# Nanobody design against a Thermoplasmata thioredoxin family protein

The target is a thioredoxin family protein from a Thermoplasmata archaeon.

Target sequence: MEKWGAEAFQGNRLDRPGDWGICFLADWCPFCRAYVRVFKKLDGAAPFPLAIADVTDLDSPLWDSFHIDVVPTLVAFRDGKAIWRKDGERMVGLTARDLDELRKALAR

Starting nanobody, numbered sequentially along the chain: QVQLVESGGGLVQAGGSLRLSCAASGRTISTYAMGWFRQAPGKERDIVAAISSNGRLTYYADSVKGRFTISRDNAKNTVYLQMNSLKPEDTAVYYCNALGRGYGRDDSDISWGQGTQVTVSS

In silico complex, binder last:
């Protein structure tokens, strides 16, 4: 599973065609460290590729470009456009159910 | 080599306040996003708060949000943590370090300091 920085994006768009499931993660965040294991289990199992957008550096422009308030944050992209998004919830983060919703969003 | 020195810890009653300082020497840290971390005995070192290099963006762990405030003074090469409404659960050694350079990895060019002990009695 690839791990990308801000160079993979132009503003709030992904600089890649097709469908992508992308999780914005920071290495210092406990919920992100827990969720990466769940997210990686879907690699190769989903009908679309998955990647990690690395926001460990608080200076990353991705914090502003995607208005990130909470990590982890899960986003579905189609031909560069974010078409669905789920922000992690306080004290919870993200769950496996959120991956099911991602898959449903990209099935349409 | 950047040397980080944490200070300002101590023993305080629950509900009290402390202000921690993280001074850097050897190299400026004004170009780094910085974080405060804490480690209680038998636990991993976990993020408490983080601040971008220009101070505009901050992050707080859920357990401290609304009680702690991170700030920085780049002219003094120093990062601060104002800790209010302290609880016994906040008892830990507190450390500062840079973000985005392999946090928790040996390949960082900024080494961990000795930390400063905060002890909150009930």
């Amino acid at each position: 599973m690839e791990k990308w920085g801000a160079e993979a994006f132009q503003g709030n768009r992904l600089d890649r065609p097709g469908d992508w499931g992308i999780c914005f993660l920071a290495d210092w965040c406990p919920f992100c460290r827990a969720y990466v294991r769940v997210f990686k289990k879907l690699d190769g199992a989903a009908p679309f590729p998955l990647a990690i957008a690395d926001v460990t550096d608080l200076d990353s422009p991705l914090w502003d470009s995607f208005h990130i308030d909470v990590v982890p944050t899960l986003v579905a992209f189609r031909d560069g456009k974010a078409i669905w998004r789920k922000d992690g919830e306080r004290m919870v983060g993200l769950t496996a159910r959120d991956l099911d919703e991602l898959r449903k969003a990209l099935a349409r | 080599q950047v040397q980080l020195v944490e200070s300002g810890g101590g023993l305080v009653q629950a509900g009290g306040s402390l202000r921690l300082s993280c001074a850097a020497s050897g190299r400026t840290i004004s170009t780094y996003a910085m974080g405060w971390f804490r480690q209680a005995p038998g636990k991993e070192r976990d993020i408490v708060a983080a601040i971008s290099s220009n101070g505009r963006l901050t992050y707080y762990a859920d357990s401290v949000k609304g009680r702690f405030t991170i700030s920085r003074d780049n002219a003094k090469n120093t990062v601060y943590l104002q800790m209010n409404s302290l609880k016994p659960e906040d008892t830990a050694v507190y450390y500062c370090n840079a973000l985005g350079r392999g946090y928790g990895r040996d390949d960082s060019d900024i080494s961990w300091g000795q930390g400063t002990q905060v002890t909150v009695s009930s």

All structures and effects on binding are computational predictions, not laboratory measurements.

## Step 1: Positions 57 and 100

Changing L to R at position 57 in CDR2 and G to L at position 100 in CDR3 is predicted to improve binding. R57 keeps the leucine's packing against target L58 and W63 and takes over a salt bridge to target D64 from binder R56. L100 makes no stable contact, and G100 only grazed target T56 and D57. Arginine plausibly suits a site that is both hydrophobic and acidic, although the changes are not separated here. Both enter the baseline.

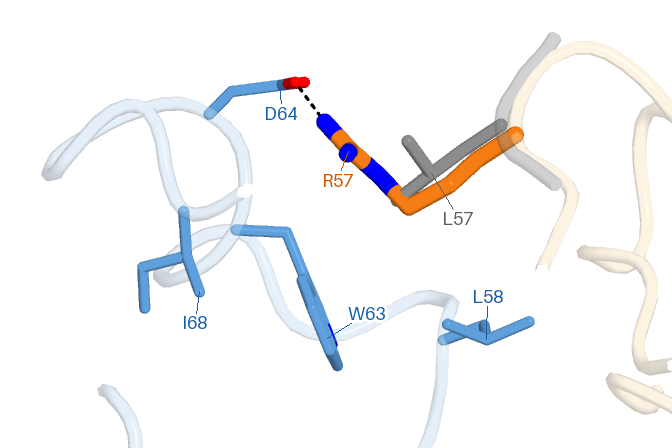
L to R at position 57 near target L58, W63 and D64, with the old side chain gray, the new one orange and target residues blue. The close-ups each come from a single predicted structure, whose polar contacts are dashed; the description keeps to bonds found in a majority of the models.

## Step 2: Positions 51 and 57

Two CDR2 changes, I to L at position 51 and R to Q at position 57, are together predicted to impair binding. Either residue at 51 only brushes target L58. Q57 still meets target L58, but loses W63 and offers D64 a neutral hydrogen bond instead of a salt bridge, making it the likelier cause. Neither change is kept.

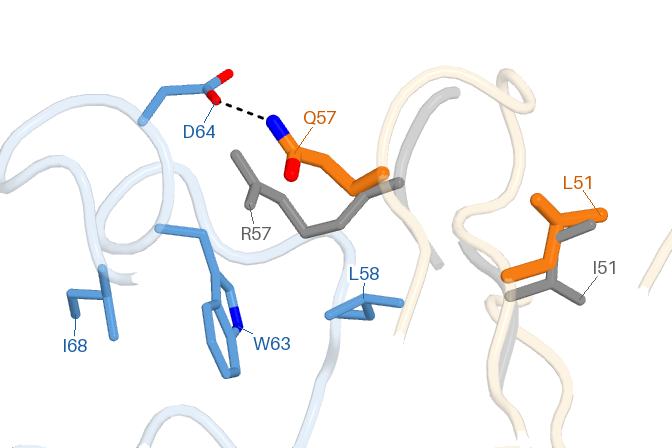
I to L at position 51 and R to Q at position 57, with target L58, W63 and D64.

## Step 3: Position 59

Y to P at position 59 in CDR2 is predicted to impair binding and is discarded. Proline retains the tyrosine's contact with target W28 and adds one with L58, so the contacts alone do not explain the result. Losing the aromatic ring or constraining the backbone may be responsible.

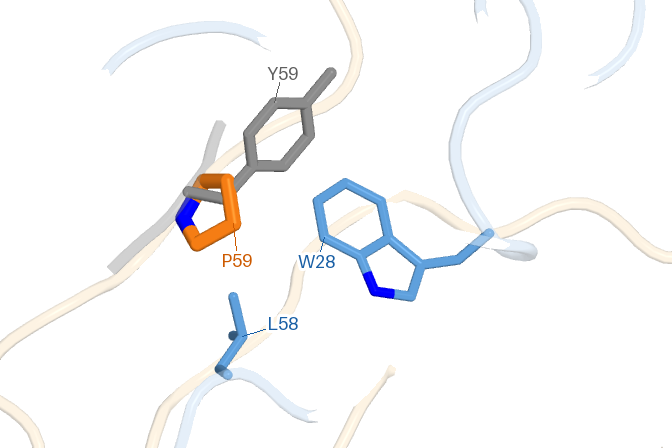
Y to P at position 59, with target W28 and L58.

## Step 4: Position 53

Binding is predicted to be impaired by S to Y at position 53 in CDR2. The backbone hydrogen bond to target D59 survives, but the serine's additional bond to that residue gives way to packing. New backbone-mediated bonds, from binder A33 to target D59 and binder R57 to target I68, evidently do not compensate. S53 stays.

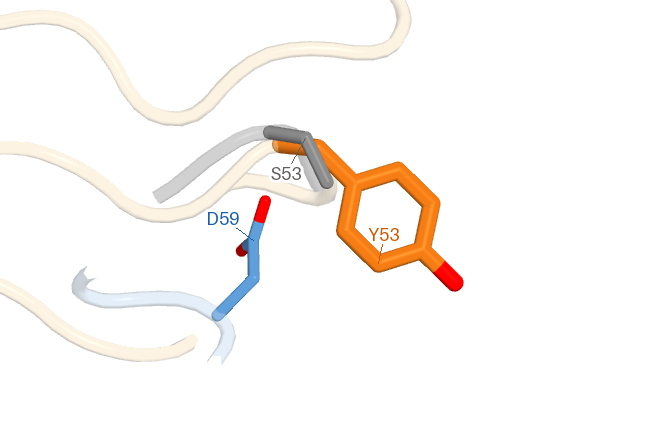
S to Y at position 53, with target D59.

## Step 5: Position 57

R to F at position 57 is predicted to impair binding. Phenylalanine preserves the packing against target L58 and W63 but cannot form the salt bridge to D64. This single change suggests that the arginine's charge matters, and the baseline keeps R57.

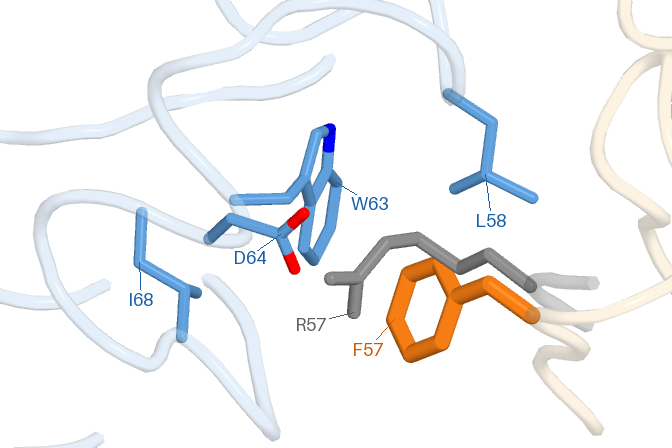
R to F at position 57, with target L58, W63, D64 and I68.

## Step 6: Position 57

With R to Y at position 57, the change is predicted to impair binding and is dropped. Tyrosine rests against target D64 and hydrogen-bonds to it, but gives up the salt bridge and the contacts with L58 and W63. Of the residues tried here, only arginine combines that hydrophobic packing with charge pairing.

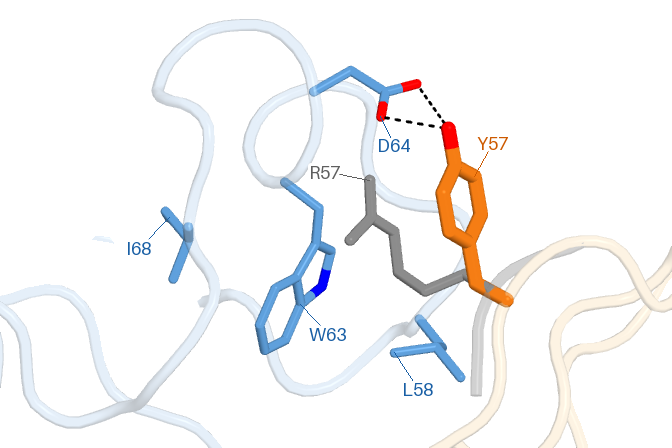
R to Y at position 57, with target L58, W63, D64 and I68.

## Step 7: Position 102

G to R at position 102 in CDR3 leaves predicted binding essentially unchanged. The glycine lies at the fringe of target K3, D27 and D54, and arginine forms a salt bridge with D27. Its benefit may be offset by the cost of immobilizing a long, solvated side chain. The change is not adopted.

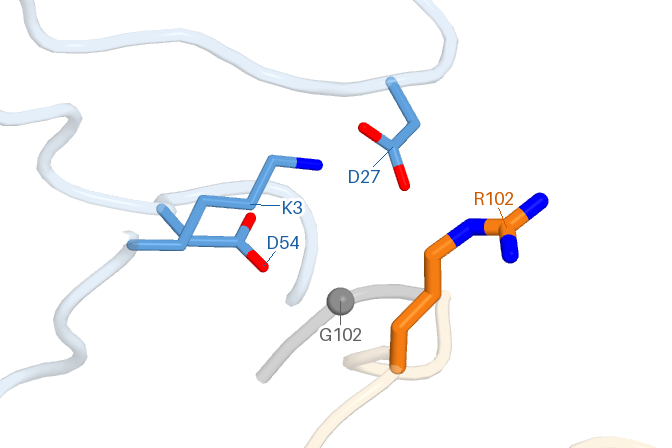
G to R at position 102, with target K3, D27 and D54.

## Step 8: Positions 33 and 106

A to S at position 33 in CDR1, combined with D to E at position 106 in CDR3, is predicted to improve binding. Serine keeps the alanine's contact with target L58 and adds hydrogen bonds to D57 and the L58 backbone of the same loop. Neither residue at 106 engages the target steadily. The new hydroxyl is the more likely contributor, though it is not tested alone. Both changes join the baseline.

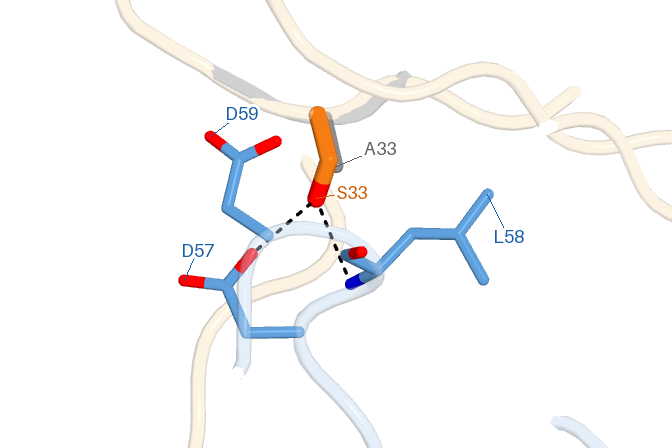
A to S at position 33, with target D57, L58 and D59.

## Step 9: Position 52

S to F at position 52 in CDR2 is predicted to impair binding severely. Serine sits against target L58, whereas the phenylalanine variant yields no reliable model of the complex. There is probably too little room for a ring, and S52 is retained.

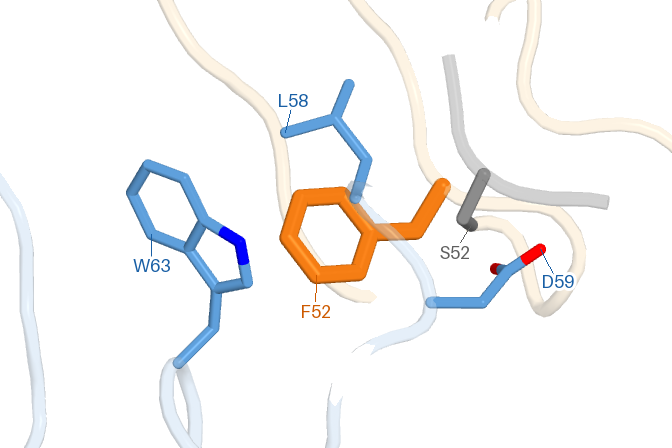
S to F at position 52, with target L58, D59 and W63.

## Step 10: Position 102

G to A at position 102 is predicted to improve binding and enters the baseline. The glycine grazed target D27 and D54, and alanine has no stable contact of its own. Elsewhere, binder L99 gains packing with target L58, binder L100 with target D57, and binder Y103 with target T56. Binder S33 loses its contacts with target L58, and framework F37 loses target W28. The effect appears indirect, perhaps because alanine restricts CDR3 to a better-fitting shape.

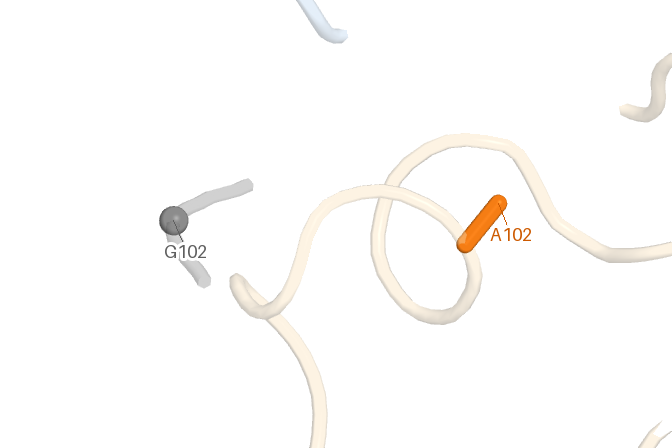
G to A at position 102, with the old binder laid onto the new pose and no target residue close enough to draw.

## Step 11: Position 104

In CDR3, G to R at position 104 is predicted to impair binding and is rejected. Where glycine had no lasting contact, arginine forms a salt bridge with target D54. However, binder R105 loses its bridge to target D27, while also leaving the like-charged K3, and packing with target T56 passes from binder Y103 to L100. The loop may rearrange at a cost that exceeds the gain.

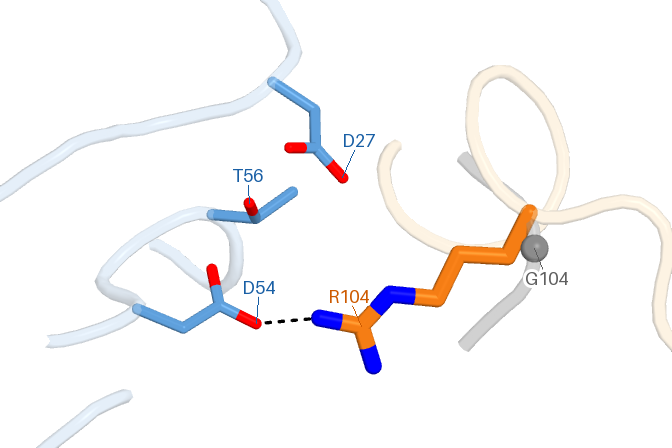
G to R at position 104, with target D27, D54 and T56.

## Step 12: Positions 32 and 100

Pairing Y to L at position 32 in CDR1 with L to G at position 100 is predicted to impair binding. Position 32 remains marginal to target D59, while G100 gives up the leucine's packing against target D57 and only skims T56. That loss may outweigh new hydrogen bonds from binder R57 and D62 to the target backbone at I68 and M91, respectively. The baseline stands.

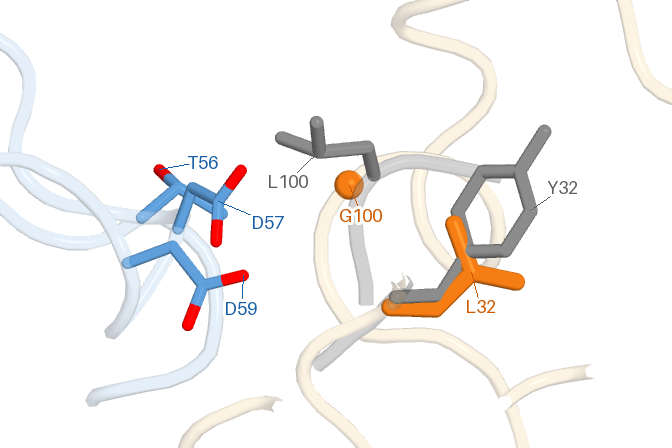
Y to L at position 32 and L to G at position 100, with target T56, D57 and D59.

## Step 13: Positions 101 and 104

R to E at position 101 and G to R at position 104, both in CDR3, have no clear net effect on predicted binding. Neither position holds a steady contact before or after. Binder R105 again loses target D27, while binder S33 regains target L58 and binder D62 bonds to the target's M91 backbone. Compared with step 11, E101 seems to offset R104, possibly by easing the loop's positive charge. The pair is not carried forward.

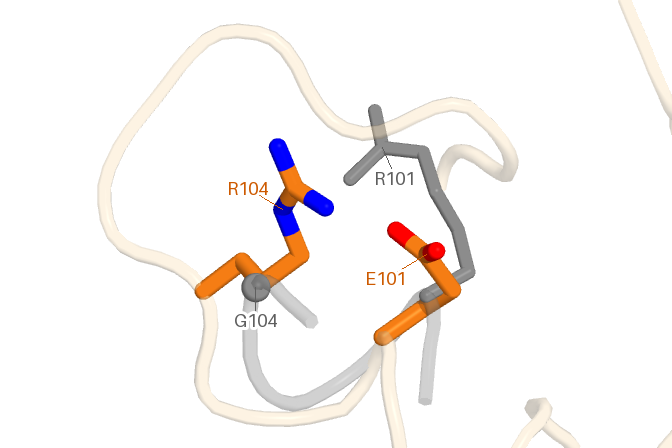
R to E at position 101 and G to R at position 104, with no target residue close enough to draw.

## Step 14: Positions 33 and 100

Reverting S to A at position 33 and L to G at position 100 is predicted to impair binding. A33 touches target L58 but cannot supply the serine's hydrogen bond to target D57, and G100 loses the leucine's packing there. Both changes disengage the same aspartate, so their shares are unclear. S33 and L100 remain.

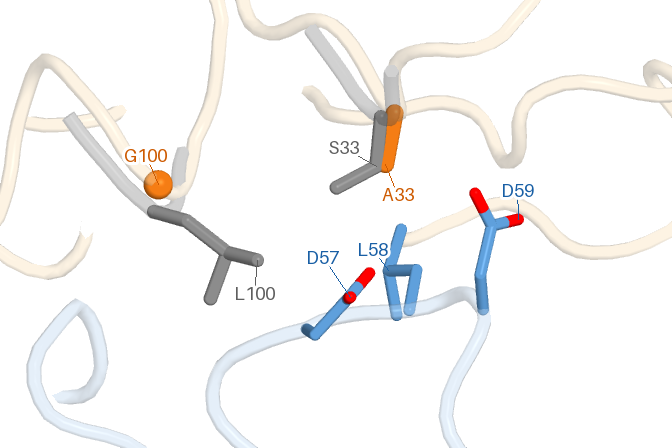
S to A at position 33 and L to G at position 100, with target D57, L58 and D59.

## Step 15: Positions 59 and 105

Together, Y to D at position 59 and R to K at position 105 in CDR3 are predicted to impair binding, and neither is kept. K105 preserves the salt bridges to target D27 and D54, stays near K3, and adds packing with both aspartates and T56. Binder D59 still touches target W28. The contacts do not explain the decline, although aspartate is probably a poorer partner than tyrosine for an indole ring.

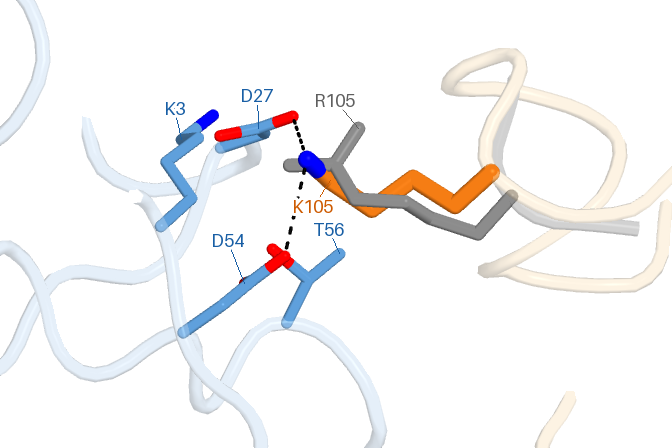
R to K at position 105, with target K3, D27, D54 and T56.

## Step 16: Position 33

For S to K at position 33, binding is predicted to be greatly impaired. Serine hydrogen-bonds to target D57, but with lysine the complex cannot be modelled with confidence. Despite the nearby acidic residues, the site probably cannot accommodate so long a side chain. The change is discarded.

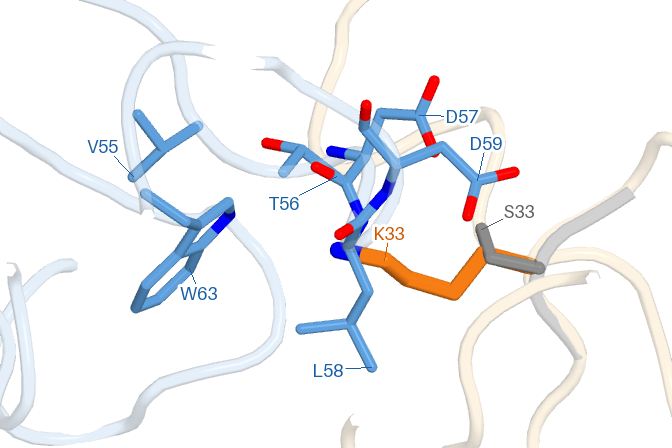
S to K at position 33, with the variant laid onto the earlier design's pose beside target V55 through D59 and W63.

## Step 17: Positions 50 and 53

A to M at position 50 and S to H at position 53, both in CDR2, are predicted to impair binding. Alanine only grazed target L58, whereas methionine lies against both W28 and L58. H53 keeps the hydrogen bonding to target D59 and adds packing, and the binder's S33 backbone also bonds there. However, binder L99 loses target W28 and binder D62 loses target M91. The added bulk may displace existing contacts, and neither change is adopted.

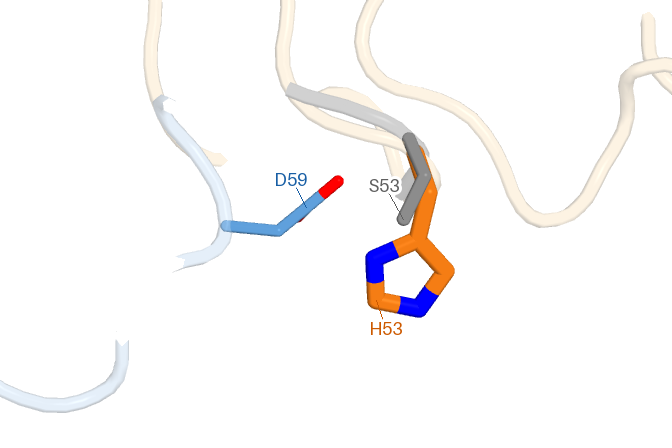
S to H at position 53, with target D59.

## Step 18: Positions 57 and 100

Combining R to F at position 57 with L to G at position 100 is predicted to impair binding sharply. F57 only brushes target L58, forfeiting the arginine's packing with L58 and W63, its bond to the L58 backbone and its bridge to D64. G100 loses target D57, and binder Y103 loses target T56, although binder S33 recovers its contacts with target L58. Weakening CDR2 and CDR3 at once may explain the size of the effect. The baseline is unchanged.

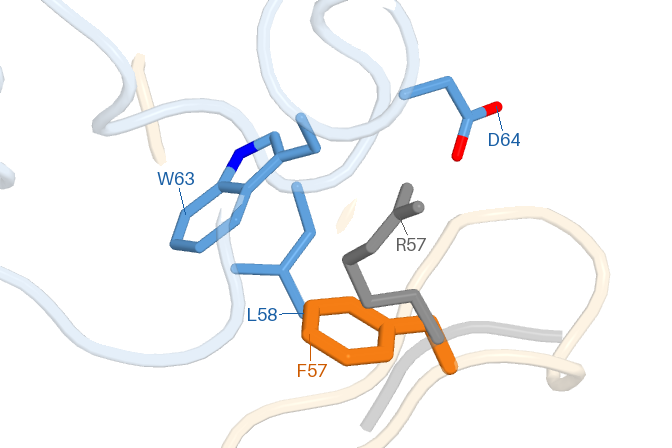
R to F at position 57, with target L58, W63 and D64.

## The final design and what the target favors

The best design is the baseline from step 10, with a confidently modelled interface and predicted binding far better than at the start. It carries A to S at position 33, L to R at position 57, G to L at position 100, G to A at position 102, and D to E at position 106.

Final sequence: QVQLVESGGGLVQAGGSLRLSCAASGRTISTYSMGWFRQAPGKERDIVAAISSNGRRTYYADSVKGRFTISRDNAKNTVYLQMNSLKPEDTAVYYCNALLRAYGREDSDISWGQGTQVTVSS

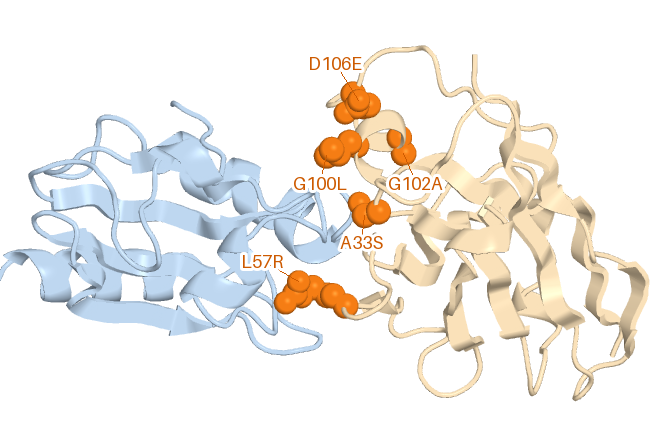
The final complex, with the target pale blue, the binder pale orange and side chains that differ from the start as orange spheres.

The predictions favor hydrophobic and aromatic cover for target W28, supplied by binder I47, Y59, L99 and Y103, with polar partners for the surrounding aspartates. Arginine is preferred at binder position 57, where it spans target L58 and W63 and pairs with D64. A positive side chain at binder position 105 meets target D27 and D54.

Along the target loop from D57 to D59, the predictions favor small side chains, with serines at binder positions 33, 52 and 53. In CDR3 they support leucine at 100, against target D57, and alanine at 102, which seems to act through loop shape.

They disfavor bulky residues at binder positions 33, 52 and 53, neutral replacements for R57, and loss of the tyrosine at 59. Extra arginines in CDR3 bring no predicted gain, even when they form a salt bridge, so a new contact is best judged together with the ones it displaces.